The target is the bacterial large ribosomal subunit protein bL21: MSKYAIIQLQGKQLRVSENDKVIVDRVETEPGKILEVSEVLLVVDGDQRQIGQPLVAGAKVSLKVESHGQGEKLRVFKYKSKSRYRRTQGHRQQQSTLTVAKIAA

The starting binder is an antibody Fv: VH: QVQLVQSGAEVKKPGASVKVSCKAFGYDFTTGYMHWVRQAPGQGLEWVGWIKPKNGSANYAQKFQGRVTMTRDTSISTAYMELSRLRSDDTAVYYCARIDYGREDSQIWGQGTMVTVSS VL: DIQMTQSPSSVSASVGDRVTIACRASESSYLIFNWYQQRPGKAPQLLIYAADLLMSGVPSRFSGSGSGTDFTLTINSLQPEDFATYYCQQYNISTSTFGGGTKLEIK

Predicted complex (target, then binder):
């Protein structure tokens, strides 16, 4: 199946096909529930295509929330100007794993 | 036939405003988005913004925030772009453009409106 | 805003040549990269949507490719009507940015 869409989610554009798994910044939607995306910029289905300028009217992508978790640990350097103090802080990016359930156009 | 027809050339002084019109023929004006793009003489393309004719919502390039207003009148299938506090570097051809959402990608550009800002 | 660096700014070529024009975005968050052609005295025309999708009626000698921040437009076997200025564009729902353009001239 050559069906795919380009969507905008969390300020980023993602190319998605049905049954893909994607990892994004944590969403509010609970595991087991559907996050519906209407910000669809392109749908390609075989030889057919619908381009958005900016949005493809009526198009939606359903994302099933599988889980929430933590991703790669980030290092953050902080300096205090008056004491030459250096401290490395650990920071974990909160993430959600989503499955592309349906591309409807 | 499907076309976009723009208002005629304008000559303005610095500090004035200009309002360019773009009238649609031959398709449902309330579908899709209308884009505005300008081009100064001998220069490249610059996106100004878009308006969604169905509900009047619009987005503008950051450079034009606070100086541009895009409106429409669906009863006469016409989009408008108004640029205020004109400067000499606003001298440009201003185009309206619409790209069809359909299965066959198509595009319609207006003929362009020359706006000259001079003292 | 996204910044787009397009190169070269101009190129001289002969009919029959292969020409490649490059465009680099300041970040990789967006996938919609478009290419426009503008002939002298005419309105621009969208040639390629989303890096590699040719618009209807665009000759097959035109192709686009790229990902991330680096995108190219290639014209194989250049024809007289291809002498024009070419612009890349990165696009999202709320904003759009054109590259500075590449003027393609007859050698």

The site spans target strand residues I6, Q8, Q13 to R15, L41 and L42, together with E39 and a stretch from Q48 to A57. Binder residues always carry the label heavy or light, and all others belong to the target. Numbering is sequential along each chain. The structures are computed, not measured, so every effect on binding is a prediction.

## Variant 1

Q: Heavy D105 forms a salt bridge with R49, light S29 pairs backbones with Q13, and light I93 touches Q8, E39, L41 and L55. What happens with heavy D105S, light S29I and light I93R?

A: The modelled interface deteriorates sharply, leaving no reliable pose. Losing the salt bridge or placing a charge beside leucines could contribute, but neither is tested alone.

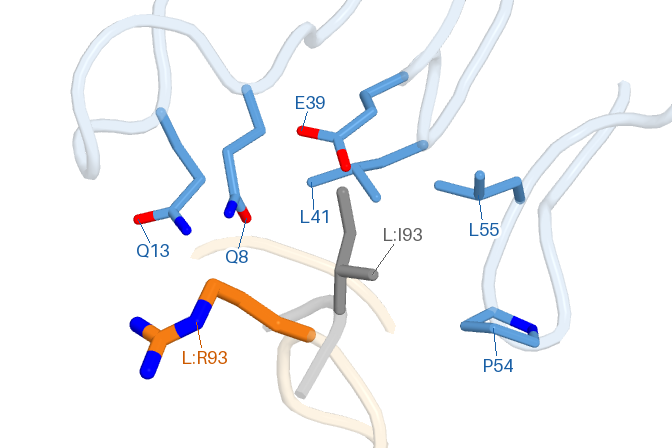
Light I93R near target Q8, E39, L41 and L55, with the old side chain gray, the new one orange and target residues blue. The close-ups each come from a single predicted structure, whose polar contacts are dashed; the discussion ignores those that don't recur across predictions.

## Variant 2

Q: Light I32 lies against I6 and L41, its backbone bonding to Q13, while light L53 touches L42. How do light I32W and light L53Q fare alongside heavy D105G, which replaces R49's partner?

A: They are predicted to impair binding severely. No dependable pose emerges, so crowding by tryptophan is only one possible cause.

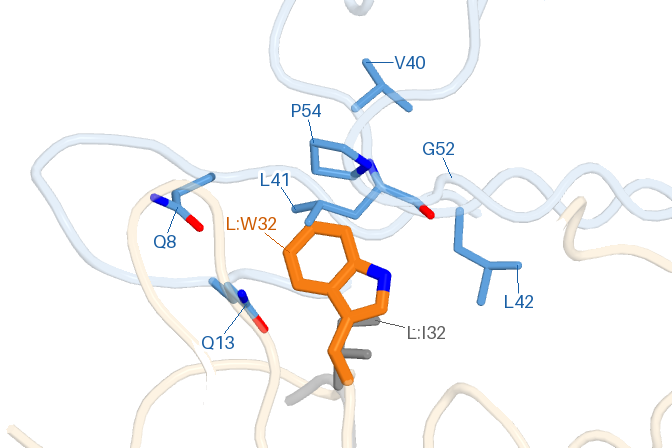
Light I32W overlaid on the earlier pose, near target Q13, L41 and L42.

## Variant 3

Q: Framework residue light Y49 touches L42 and I51 and hydrogen-bonds to the L41 and G52 backbones. Light Y91 contacts Q13, Q53 and P54. What follows from light Y49T with light Y91R?

A: The modelled interface deteriorates. Threonine keeps only I51, while arginine bonds to G52 and Q53 but leaves Q13 and P54. Light S29 also loses its Q13 bond. A new salt bridge from light D52 to R49 apparently cannot offset these losses.

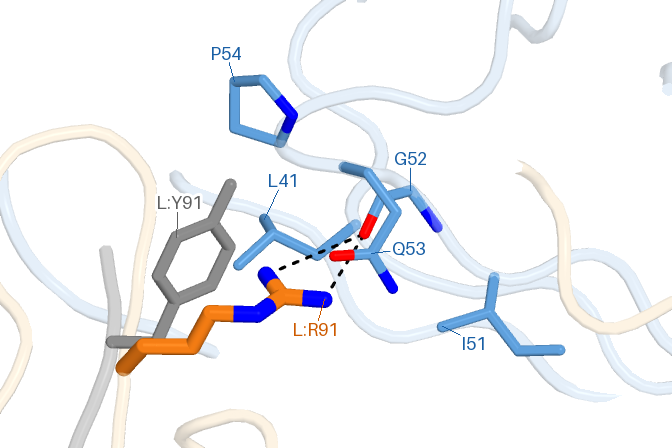
Light Y91R beside target G52, Q53 and P54.

## Variant 4

Q: Light L53, in CDR-L2, rests against L42. What does light L53K do alone?

A: It is predicted to impair binding greatly, and the binder cannot be placed with confidence. A charged tip probably suits this hydrophobic contact poorly.

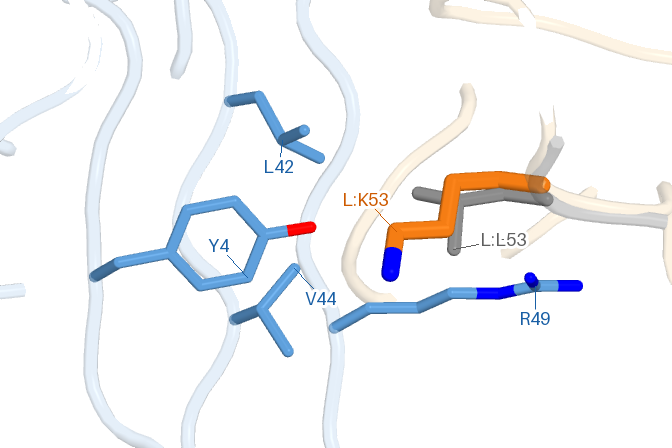
Light L53K overlaid on the earlier pose, near target Y4, L42, V44 and R49.

## Variant 5

Q: Light S29 and light Y91 both bond to Q13 through their backbones, and the tyrosine also meets Q53 and P54. What about light S29T with light Y91M?

A: Predicted binding is about the same, and neither substitution is kept. These contacts all persist, suggesting that light position 91 does not require an aromatic ring.

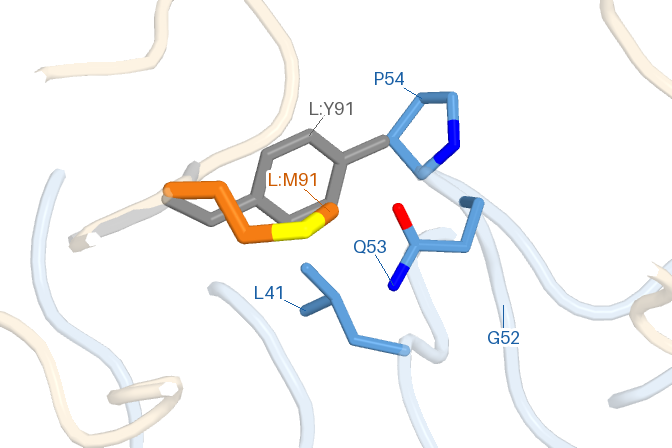
Light Y91M beside target L41, Q53 and P54.

## Variant 6

Q: Heavy Y101, in CDR-H3, touches L55 and A57 and hydrogen-bonds to the L55 backbone. How does heavy Y101N fare?

A: The modelled interface improves, making this the best design so far. Asparagine keeps the hydrogen bond and touches V56 instead. A compact polar group may fit this target loop more easily than a large ring.

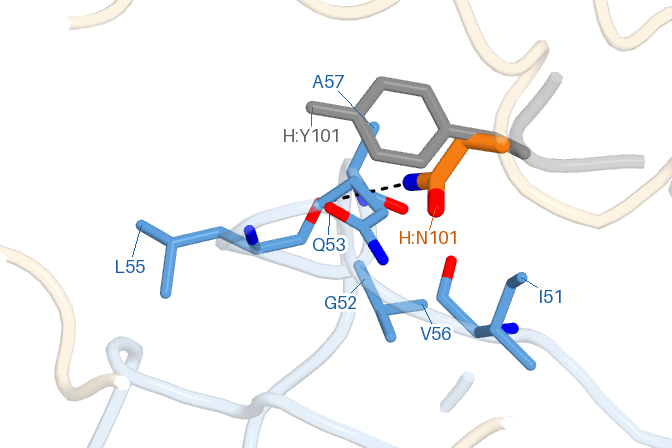
Heavy Y101N beside target L55, V56 and A57.

## Variant 7

Q: In CDR-L1, light L31 covers I6 and Q13 to R15, while light I32 contacts I6, Q13 and L41. What comes of light L31F with light I32W?

A: The pair is predicted to impair binding severely, with no trustworthy pose. The strand surface may lack room for larger rings, though either substitution could be responsible.

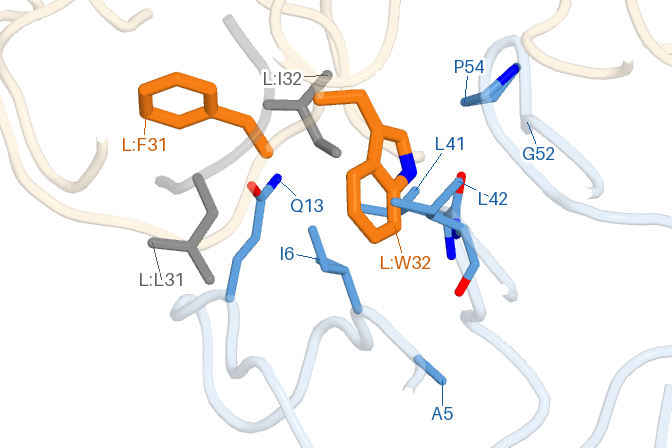
Light L31F and light I32W overlaid on the earlier pose, near target I6, Q13 and L41.

## Variant 8

Q: Heavy H35 bonds to the Q53 backbone, the light L54 backbone bonds to R49, and light I93 contacts Q8, E39, L41 and L55. What do heavy H35D, light L54I and light I93L do together?

A: The modelled interface deteriorates greatly. There is no reliable pose to explain why, although aspartate would normally be unable to replace histidine as a hydrogen-bond donor.

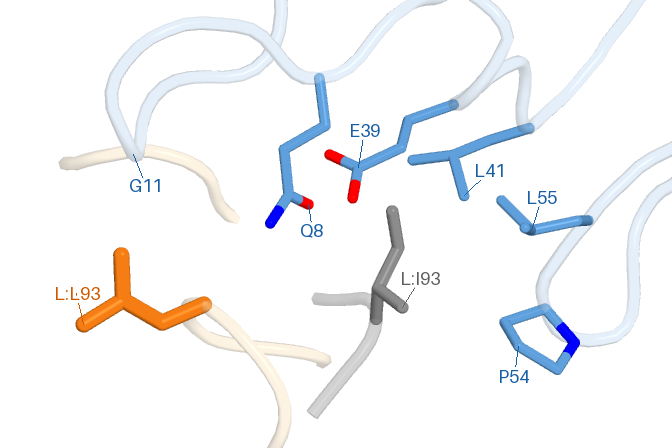
Light I93L overlaid on the earlier pose, near target Q8, E39, L41 and L55.

## Variant 9

Q: Heavy N101 bonds to the L55 backbone and touches V56. Light Y91 now bonds to Q13 and G52 and touches P54. How do heavy N101V and light Y91L fare?

A: They are predicted to impair binding substantially, and the pose becomes uncertain. Both remove polar side-chain groups, so lost hydrogen bonding is a possible cause.

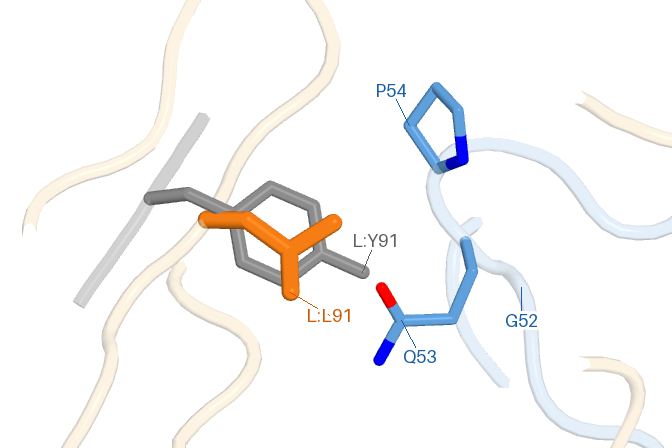
Light Y91L overlaid on the earlier pose, near target G52, Q53 and P54.

## Variant 10

Q: Light M55 touches I51, and light N92 only grazes Q8 and Q13. What happens with light M55F and light N92W?

A: The modelled interface deteriorates. Phenylalanine retains I51 and tryptophan spreads across Q8 and G11 to Q13, but light Y30 loses Q13. The added bulk may disturb its neighbours' fit.

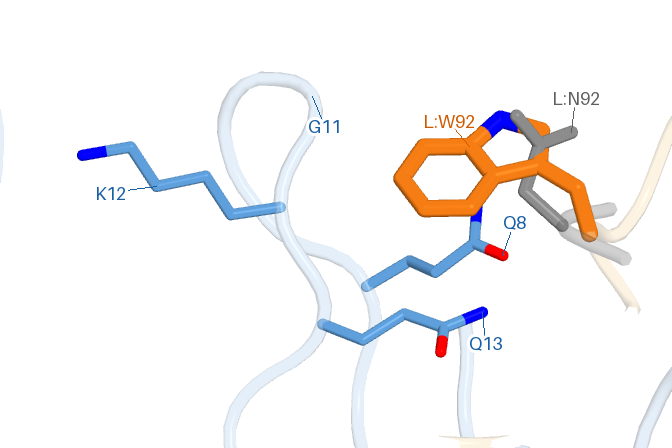
Light N92W beside target Q8, G11, K12 and Q13.

## Variant 11

Q: Heavy I99, in CDR-H3, sits against Q53. What is the effect of heavy I99V?

A: Predicted binding is essentially unchanged, so the best design so far stands. Valine touches both I51 and Q53, suggesting that isoleucine's extra carbon is dispensable.

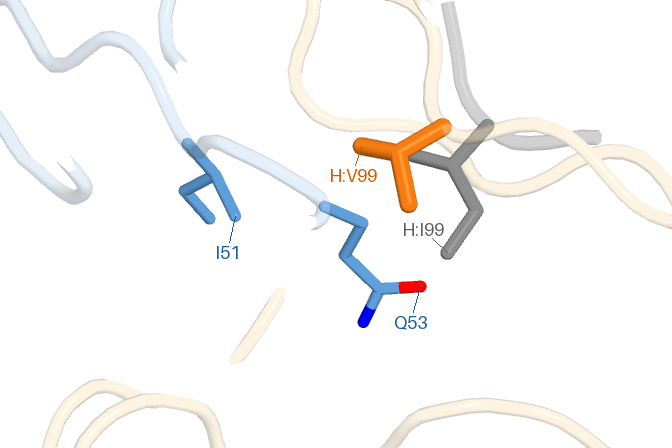
Heavy I99V beside target I51 and Q53.

## Variant 12

Q: Light S29 now touches K12 as well as pairing with the Q13 backbone. What if light S29N accompanies heavy I99V, at the Q53 contact?

A: The pair is predicted to improve binding and is carried forward. Both positions keep their contacts, while heavy N101 loses its L55 bond. Since valine alone is neutral, the gain likely comes from light N29 or the combination, but the contacts do not explain it.

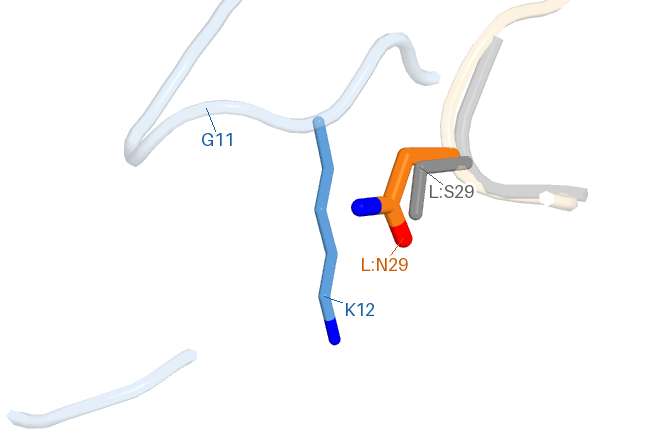
Light S29N beside target G11 and K12.

## Variant 13

Q: Light M55 touches I51, light Y91 contacts Q13 and G52 to P54, and light I93 meets Q8, E39, P54 and L55. What follows from light M55L, light Y91L and light I93V?

A: The modelled interface improves, and all three are kept. Light L55 leaves I51 and just brushes R49. Light L91 loses the G52 bond but keeps its other contacts. Light V93 trades P54 for L41 and gains a backbone bond to Q8, while light Y49 settles against G52.

Smaller side chains may let CDR-L3 seat better, though no single substitution can take credit. Light Y91L also appears in variant 9, so that setback probably reflects heavy N101V or the different surroundings.

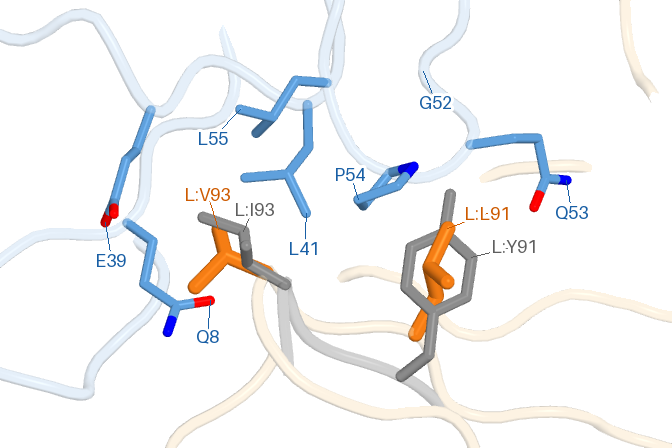
Light I93V and light Y91L near target Q8, E39, L41, Q53 and P54.

## Variant 14

Q: Light Y30 lies against Q13, and light L53 against L42. How do light Y30N and light L53Y fare?

A: They are predicted to impair binding. Asparagine adds a Q13 hydrogen bond, but the new tyrosine meets R49 and I51 instead of L42, and light L54 loses its R49 bond. The disturbance in CDR-L2 may outweigh the gain.

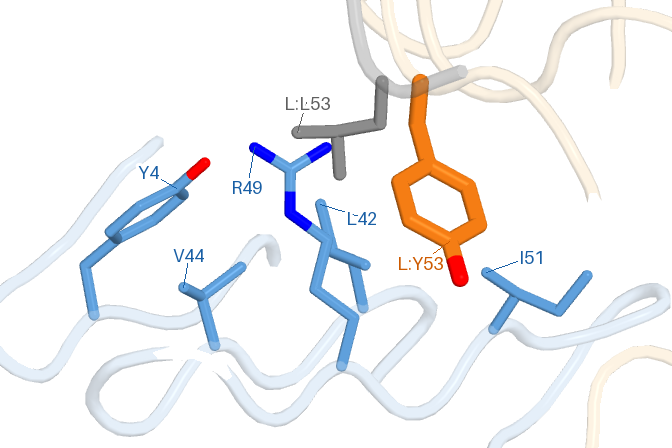
Light L53Y near target L42, R49 and I51.

## Variant 15

Q: Heavy R103, which bonds to Q48 in the starting design, has no consistent contact at this stage. What does heavy R103T do?

A: The modelled interface holds steady, and the substitution is not kept. Threonine only skims Q48 and R49, so this position probably contributes little.

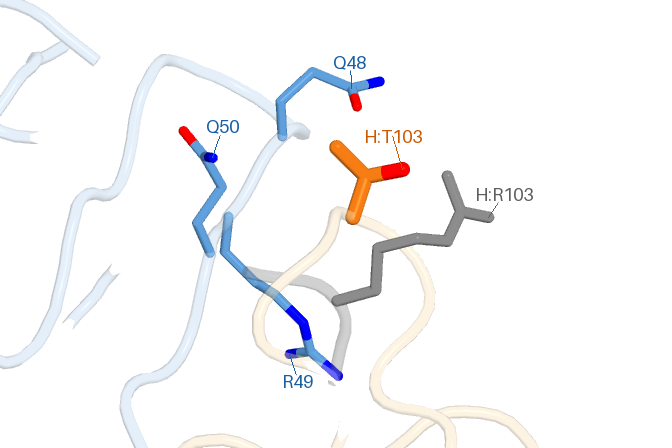
Heavy R103T near target Q48, R49 and Q50, with the old binder overlaid on the new pose.

## Variant 16

Q: Light N92 makes glancing contact with Q8, Q13, L41 and P54. What about light N92F?

A: Predicted binding stays about level, so asparagine remains. Phenylalanine covers Q8, G11 and Q13, but light Y30 loses Q13, as in variant 10. The gains and losses may cancel.

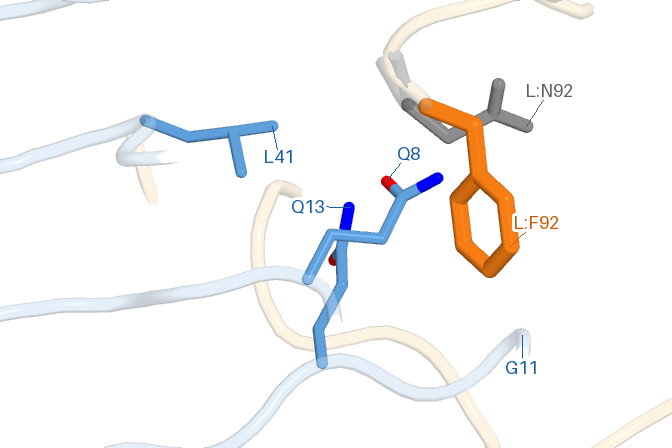
Light N92F beside target Q8, G11, Q13 and L41.

## The overall best design

Variant 13 is the best overall and is predicted to improve binding greatly over the start. It carries heavy I99V and Y101N, plus light S29N, M55L, Y91L and I93V.

Its sequence is: VH: QVQLVQSGAEVKKPGASVKVSCKAFGYDFTTGYMHWVRQAPGQGLEWVGWIKPKNGSANYAQKFQGRVTMTRDTSISTAYMELSRLRSDDTAVYYCARVDNGREDSQIWGQGTMVTVSS VL: DIQMTQSPSSVSASVGDRVTIACRASESNYLIFNWYQQRPGKAPQLLIYAADLLLSGVPSRFSGSGSGTDFTLTINSLQPEDFATYYCQQLNVSTSTFGGGTKLEIK

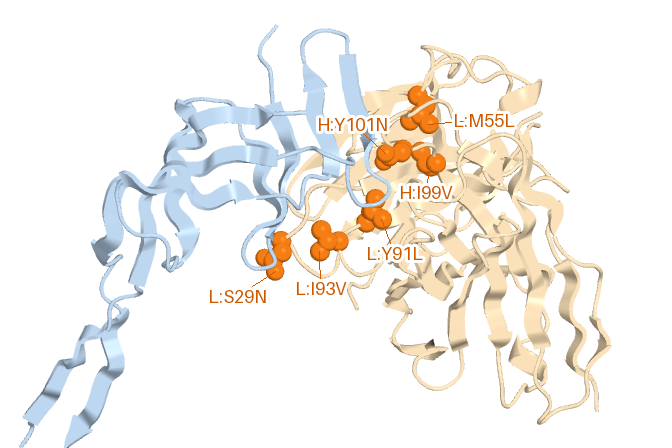
The final complex, with the target pale blue, the binder pale orange and side chains that differ from the start as orange spheres.

## What this target wants

The predictions favor moderately sized aliphatic side chains on the target's hydrophobic patches: light L31 and I32 over I6, light L53 on L42, light L91 on P54, and light V93 against L41 and L55. Hydrogen bonds from the light-chain backbone to Q13, Q8 and R49 accompany this packing, and light Y49 both covers L42 and I51 and bonds to the target backbone.

Aromatic heavy Y33 and W50 cover P54, while heavy H35 and V99 hold Q53. An acidic side chain pairs with R49, heavy D105 at the start and heavy E104 at the end. Small, polar asparagine is favored at heavy 101 and, alongside heavy V99, at light 29.

The clearest thing to avoid is lysine at light 53. Evidence from combined substitutions also argues against glutamine or tyrosine there, large rings at light 31 and 32, arginine at light 91 or 93, and replacing light Y49 or heavy H35. Aromatic bulk at light 92 adds contact without a predicted gain, suggesting that fit matters more here than coverage.